# Designing a minibinder for an Enterococcus ArsR family regulator

The target, an ArsR family transcriptional regulator from Enterococcus (possibly one domain of it): MIYWRSIMNVDGNIVSYMQDIFELLSCKTRLKIVLALNDRERSVNQLKSYLKISQSGISHQLAILRKHHLVSFRKNGRTRIYTLSDEHIEDMIRLLTIHAKE

The starting binder, 81 residues long: SDDDDEDTIEKIAKLVKLMAILAKIIAAYYKKKASEEEKDKLLKKFEELVKKASGEDKKKLDKLVELAAILIKYVEKIASS

Backbone model:
Amino acid sequence: MIYWRSIMNVDGNIVSYMQDIFELLSCKTRLKIVLALNDRERSVNQLKSYLKISQSGISHQLAILRKHHLVSFRKNGRTRIYTLSDEHIEDMIRLLTIHAKE
Amino acid sequence: SDDDDEDTIEKIAKLVKLMAILAKIIAAYYKKKASEEEKDKLLKKFEELVKKASGEDKKKLDKLVELAAILIKYVEKIASS
């Protein structure tokens, strides 16, 4: 109930970043990538195969997502294995999915 | 199936677009050179709308606030690191 006052009292820089994140996720391709990574960690090749999007398209969107701290990767040899950046992003995606099905 | 996944994705995309609109409204209030009196008046009006909301309207507002609260915690974590 008081969450709204907390949101309205948030620093303007934080609010501007929130706007950027939601606008980023309003792109269907980026949303599909984030949903696929919420299911499991994946390489660019695995995302390409799963989503049937070009490798350059996947890499471009991952770079944008990483710049805004939505995804991260670890190296396994020459391969980058991508995940969502932390549990708060995972929680947000889970709640979005639950509420979409209501 | 692929059809069910695409339908779910479309519903999530609609929620994300609503959250983007909400974030724009919040950002506009912080950028506007409104007096503190005007800002307090708008916040009180929004609180009254939340208190008066019932049924589906209240559910939608509560869901949007819950999602925004999670995102705020995430942004605060990044800013503190």

The site is mostly helical. Binder helix 1 runs past the target's Trp4, Phe22, Lys28, Leu31 and Leu96, helix 2 lies near Trp4 and Met8, and helix 3 meets Tyr17, His69, His88 and Met92.

All structures and binding outcomes here are computed predictions, not laboratory measurements. Each variant is compared with the parent, the best design so far.

## The polar edges of helix 1

Problem: Binder Glu6 forms salt bridges with target Lys28 and Lys32. What does Glu6→Asp do?

Solution: The modelled interaction is about the same, and the parent stays. The shorter Asp6 keeps the charge but has no steady target contact, suggesting that these bridges contribute little.

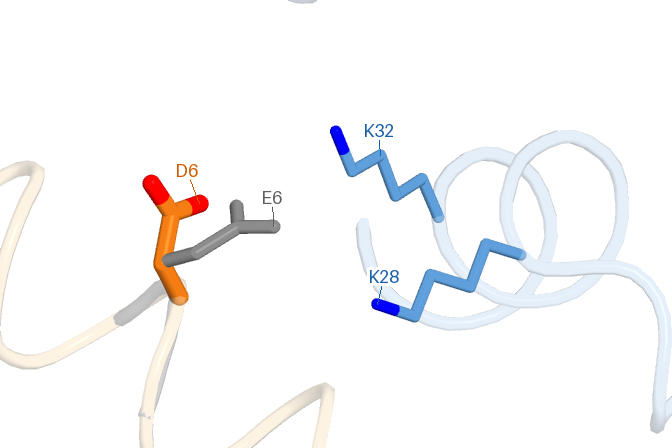
Glu6→Asp near target Lys28 and Lys32, with the old side chain gray, the new one orange and target residues blue. These views use one predicted model apiece and draw its polar contacts as dashes; the text goes by what most predictions agree on, which may be fewer bonds.

Problem: Binder Lys24 rests against target Gln19 and pairs with Glu23. What follows from Lys24→Gly?

Solution: Predicted binding hardly changes, so Lys24 remains. Gly24 only grazes Gln19, while binder Ala20 and Ala27 pick up contacts that may offset the lost salt bridge.

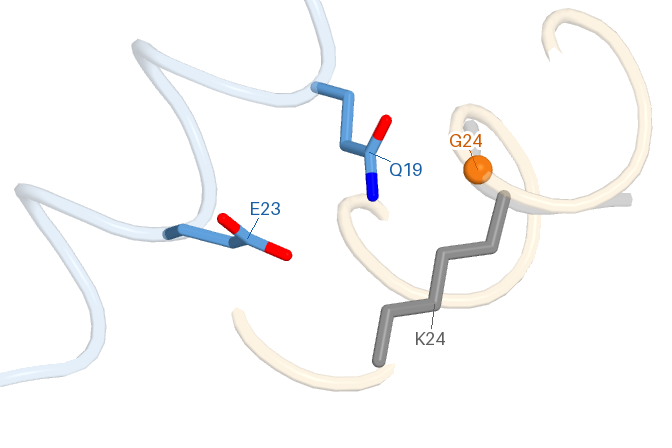
Lys24→Gly with target Gln19 and Glu23.

## Around target Leu96 and the helix 2 flank

Problem: Binder Thr8 touches target Lys101, Ile12 packs against Leu31, Leu35, Leu96 and Thr97, and Leu67 against Met92, Leu95 and Leu96. How do Thr8→Ser, Ile12→Leu and Leu67→Phe fare together?

Solution: The modelled interaction gets weaker, and the variant is dropped. It has no reliable placement on the target. Reshaping two hydrophobic side chains may spoil the fit, but no single replacement can be blamed.

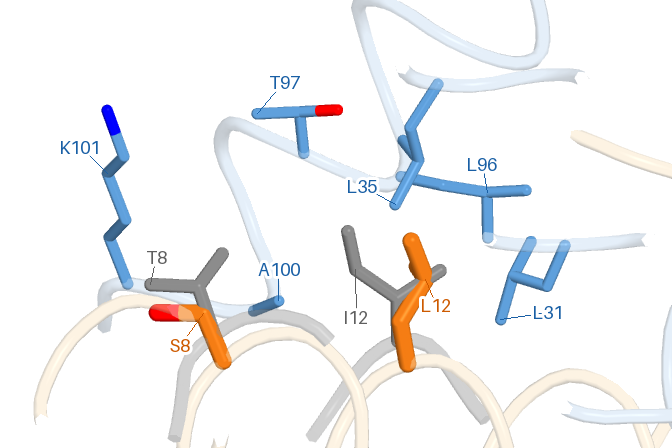
Ile12→Leu and Thr8→Ser with target Leu31, Leu35, Leu96, Thr97, Ala100 and Lys101.

Problem: Binder Lys44, on helix 2, has no lasting target contact. Does Lys44→Arg matter?

Solution: The modelled interaction holds level, and the parent is kept. Arg44 finds no steady partner either, as might be expected for a conservative swap outside the interface.

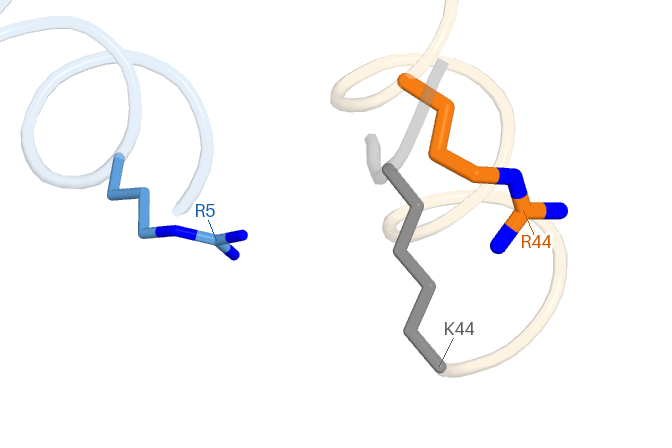
Lys44→Arg with target Arg5.

## The middle of helix 1

Problem: Binder Val16 contacts target Phe22, Leu25, Ser26 and Leu96, Met19 contacts Phe22, and Lys24 meets Gln19 and Glu23. What comes of Val16→Thr, Met19→Trp and Lys24→Asp?

Solution: Together they weaken the modelled interaction and are discarded. The binder's position becomes uncertain. A hydroxyl among hydrophobic residues, a bulky ring and an acid near Glu23 are all plausible causes that this variant cannot separate.

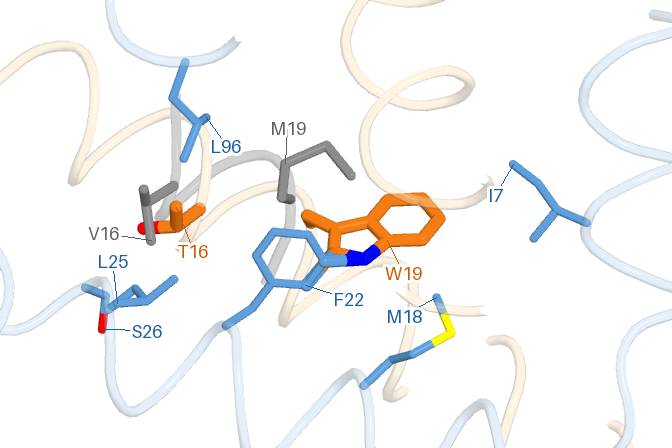
Val16→Thr and Met19→Trp with target Phe22, Leu25, Ser26 and Leu96.

Problem: Binder Ala13 just brushes target Leu31. What is the effect of Ala13→Leu?

Solution: The modelled interaction gets stronger, and this variant becomes the parent. Leu13 packs against Ser26, Lys28 and Leu31, probably filling space that alanine's methyl group leaves open.

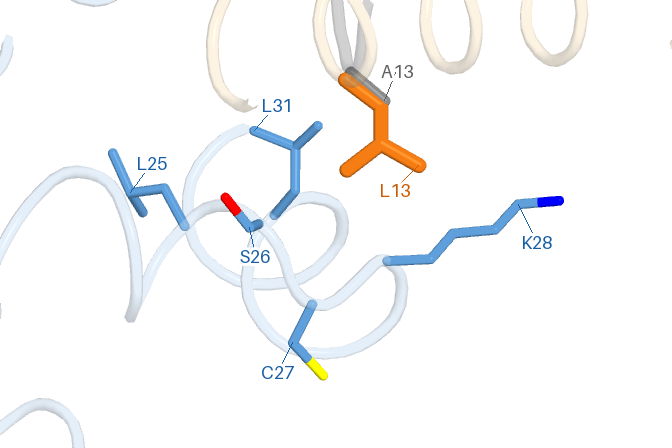
Ala13→Leu with target Ser26, Lys28 and Leu31.

## The two ends of the target chain

Problem: Binder Lys63, on helix 3, lies against target His99 and forms a salt bridge with Glu102. How does Lys63→Thr compare?

Solution: Predicted strength is similar, so Lys63 stays. Thr63 gives up the bridge but still touches His99 and now hydrogen-bonds to it, apparently an even trade.

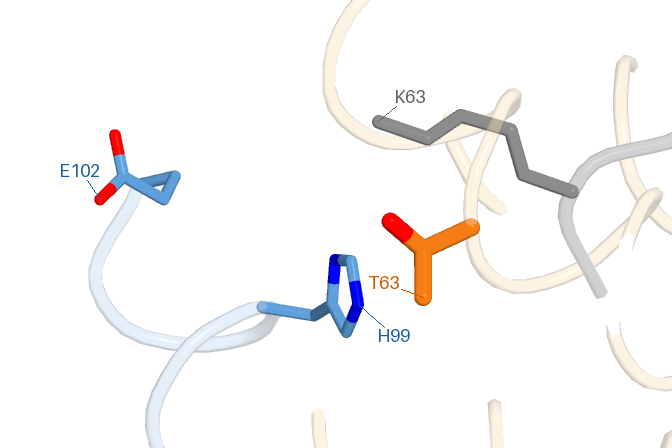
Lys63→Thr with target His99 and Glu102.

Problem: Binder Lys39, on helix 2, makes no consistent target contact. What happens with Lys39→Phe?

Solution: A stronger modelled interaction makes this the new parent. Phe39 packs against target Trp4, and binder Ile12 gains contact with Ala100. The phenyl ring likely gives tryptophan a nonpolar partner that lysine does not.

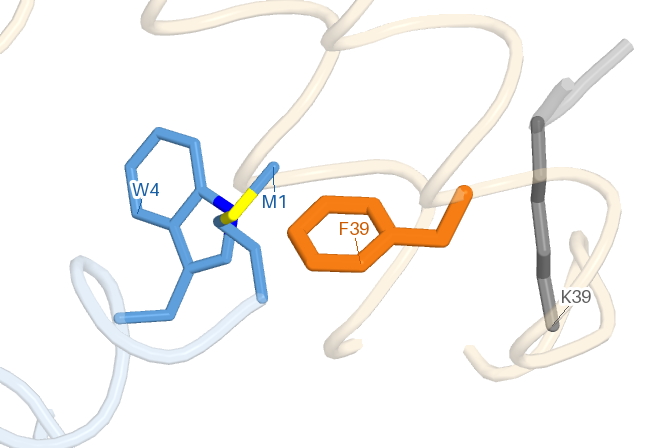
Lys39→Phe with target Met1 and Trp4.

Problem: In this parent, binder Tyr30 hydrogen-bonds to the backbone of target Ile7 and touches Gly12 and Val15. What does Tyr30→Val change?

Solution: The modelled interaction barely moves, and Tyr30 is retained. Val30 only skims the target from Met8 to Gly12, while binder Phe39 gains Met8. The hydrogen bond seems dispensable.

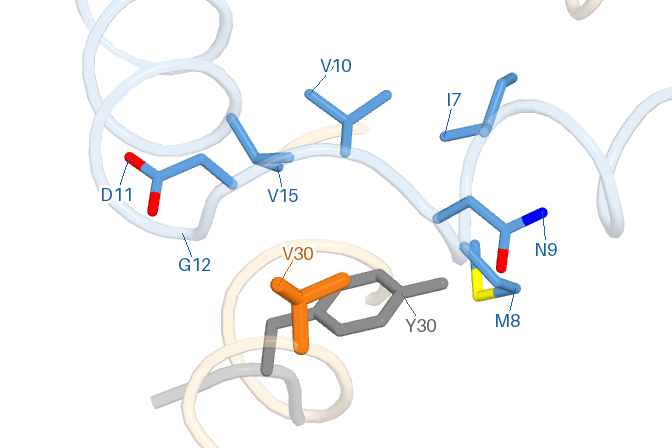
Tyr30→Val beside the target stretch from Ile7 to Gly12, and Val15.

## Side chains facing Leu31, Trp4 and Phe22

Problem: Binder Leu13 sits against target Ser26, Lys28 and Leu31. With Phe39 present, what does Leu13→Ala do?

Solution: The modelled interaction weakens, so Leu13 stays. Alanine again scarcely reaches Leu31. Small gains elsewhere do not compensate, which supports the idea that this space needs filling.

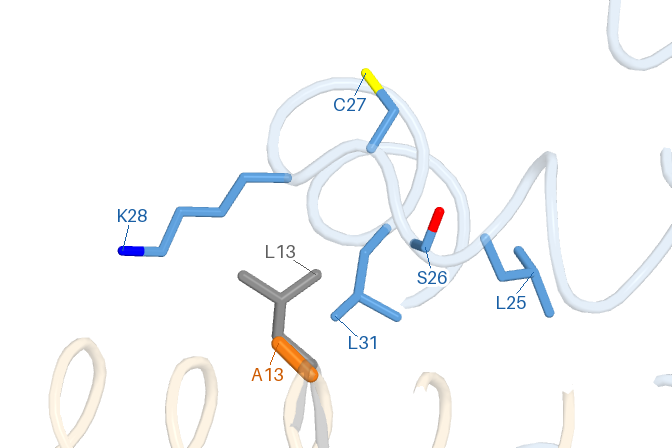
Leu13→Ala with target Ser26, Lys28 and Leu31.

Problem: Binder Phe39 packs against target Trp4. How does Phe39→Tyr, which adds a hydroxyl, fare?

Solution: Predicted binding gets weaker, and the parent keeps Phe39. Tyr39 lies against Met8 instead of Trp4. Since neither lysine nor tyrosine holds the Trp4 contact, a wholly nonpolar ring may suit this spot best.

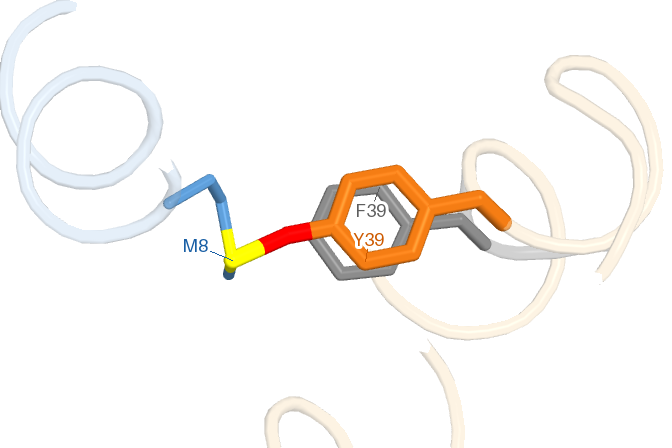
Phe39→Tyr with target Met8, the old binder overlaid on the new pose.

Problem: Binder Val16 now touches target Phe22, Leu25 and Ser26. What follows from Val16→Leu?

Solution: There is no clear change in the modelled interaction, and Val16 remains. Leu16 keeps Leu25 but trades Phe22 and Ser26 for Leu31 and Leu96, and a few contacts elsewhere disappear. The extra carbon seems to redistribute packing without improving it.

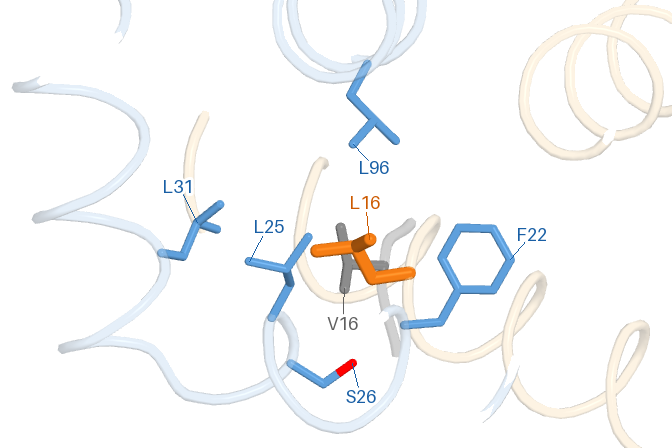
Val16→Leu with target Phe22, Leu25, Ser26, Leu31 and Leu96.

## Across helices 1 and 3

Problem: Binder Met19 contacts target Phe22, Lys77 contacts His88, and Ile78 contacts Tyr17, His88 and Ile89. What results from Met19→Arg, Lys77→Val and Ile78→Arg?

Solution: The modelled interaction gets much weaker, and the variant is set aside. No dependable pose emerges. Burying arginine beside Phe22 could be costly, but the other replacements may share the blame.

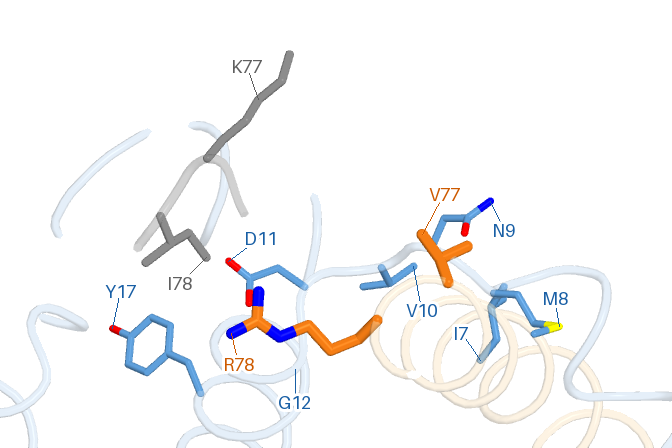
Ile78→Arg and Lys77→Val, overlaid on the parent's pose, with target Ile7 to Gly12 and Tyr17.

Problem: Target Lys28 is among binder Leu13's partners, along with Ser26 and Leu31. What does Leu13→Asp do?

Solution: It weakens the modelled interaction, and Leu13 is kept. Asp13 makes only glancing contact with those residues and no salt bridge, while binder Val16 loses Phe22. As with alanine, missing hydrophobic bulk is the likely reason.

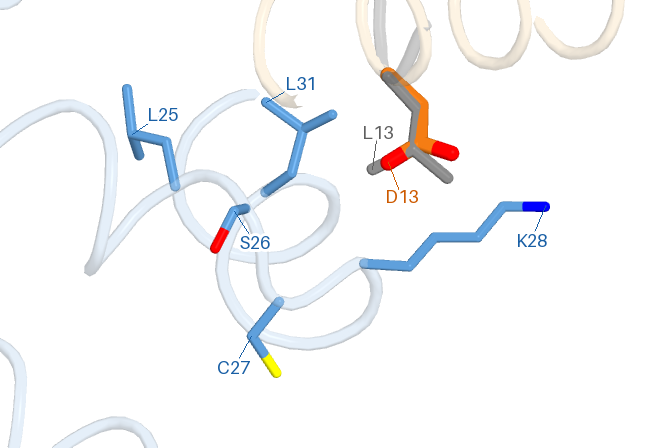
Leu13→Asp with target Ser26, Lys28 and Leu31.

Problem: Binder Ile78 rests on target Tyr17, His88 and Ile89. How does Ile78→Leu compare?

Solution: The two are about even in predicted strength, so the parent stands. Leu78 contacts His69 instead, and binder Ile72 gains Ile14. This end of helix 3 appears to accept more than one arrangement.

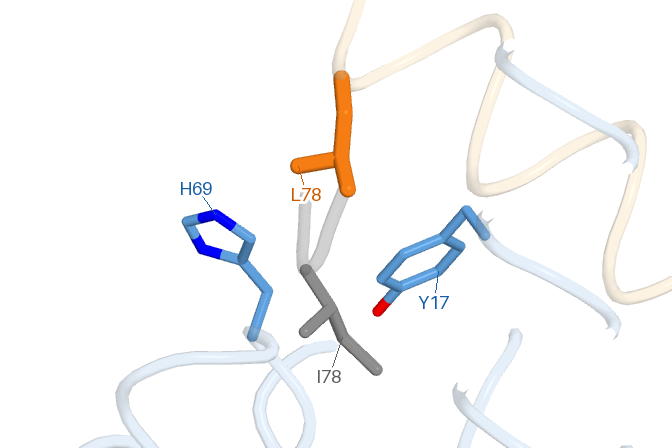
Ile78→Leu with target Tyr17 and His69, the old binder overlaid on the new pose.

Problem: Binder Leu22, on helix 1, packs against target Trp4. What is the effect of Leu22→Ser?

Solution: The modelled interaction is weaker, and Leu22 stays. Ser22 has no stable target contact, and binder Leu15 loses Leu96. Serine is probably too small and polar to cover the tryptophan ring.

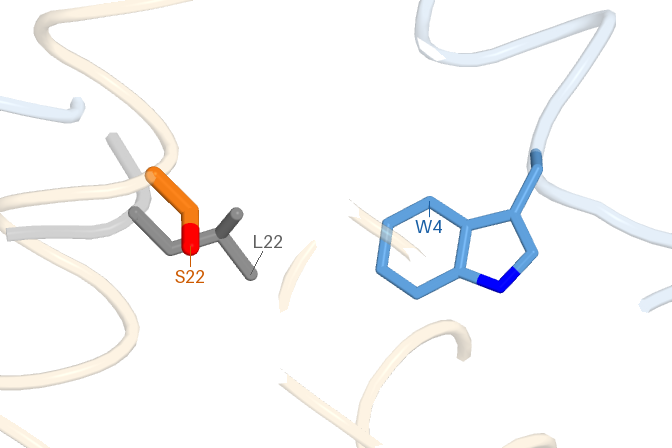
Leu22→Ser with target Trp4.

## Helix 3 near target His88

Problem: In the current parent, binder Tyr74 lies against target His88 and Asp91. What comes of Tyr74→Glu?

Solution: The modelled interaction gets much stronger, and Glu74 joins the parent. It packs against Met92 but sits near the like-charged Asp91, so its own contacts do not explain the gain. Helix 1 contacts also shift, with binder Ala23 reaching Phe22 and Tyr30 reaching Trp4. Removing the bulky ring may let the binder settle differently.

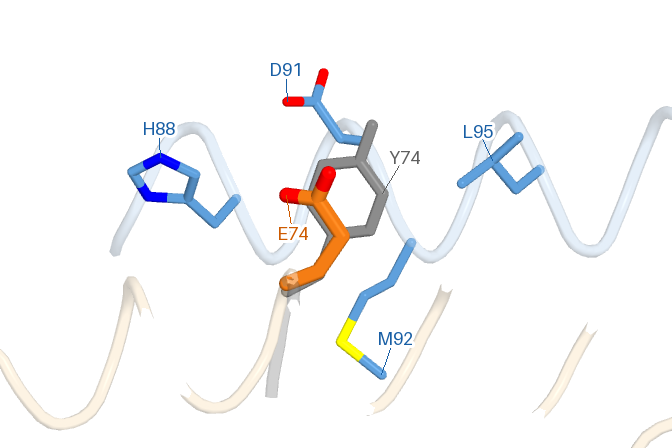
Tyr74→Glu with target His88, Asp91, Met92 and Leu95.

Problem: Binder Lys24 touches target Gln19, Ile78 touches His88 and Ile89, and Ala79 grazes Ile14. How do Lys24→Gly, Ile78→Lys and Ala79→Leu fare together?

Solution: They strengthen the modelled interaction, and all are carried forward. Lys78 forms a salt bridge with Asp86, hydrogen-bonds to Ser85 and the His69 backbone, and packs against Tyr17, His88 and Ile89. Leu79 covers Ile14 and Tyr17, and binder Glu74 gains a hydrogen bond to His88. Gly24 hardly touches Gln19 and made little difference alone in an earlier parent. The helix 3 replacements are therefore the likelier contributors, though neither is isolated.

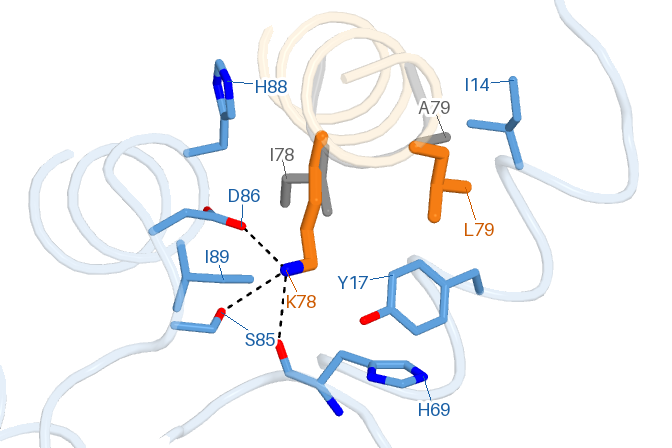
Ile78→Lys and Ala79→Leu with target Ile14, Tyr17, His69, Ser85, Asp86, His88 and Ile89.

## The whole interface

That last variant is the best overall, with a confidently modelled interface and far stronger predicted binding than the start. It carries Ala13→Leu, Lys24→Gly, Lys39→Phe, Tyr74→Glu, Ile78→Lys and Ala79→Leu.

Its sequence: SDDDDEDTIEKILKLVKLMAILAGIIAAYYKKKASEEEFDKLLKKFEELVKKASGEDKKKLDKLVELAAILIKEVEKKLSS

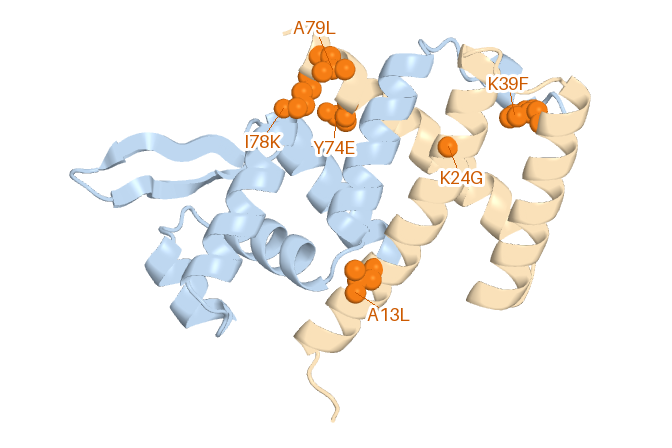
The final complex, target pale blue and binder pale orange, with side chains that differ from the start as orange spheres.

## What this target wants from a binder

The predictions favor a broad hydrophobic face. Binder Ile12, Leu15, Val16, Met19 and Leu71 cover the target surface around Phe22, Leu31 and Leu96, although most are never tested singly. The clearest preferences are leucine at binder position 13, against target Leu31, and phenylalanine at 39, against Trp4. Leucine also beats serine at 22, though it has no steady target contact in the final model.

On helix 3, the predictions favor glutamate over tyrosine at 74, for uncertain reasons. Lysine at 78 and leucine at 79 are favored as part of a group, one reaching the polar site around target Asp86 and the other covering Ile14 and Tyr17. Binder positions 6, 24, 30, 44 and 63 tolerate the single replacements tried, and their salt bridges and hydrogen bonds seem less important than packing.

The models argue against alanine or aspartate at 13, serine at 22, and lysine or tyrosine at 39. They also suggest caution with combinations that alter the hydrophobic face, particularly those placing bulk or charge at binder position 19, beside target Phe22.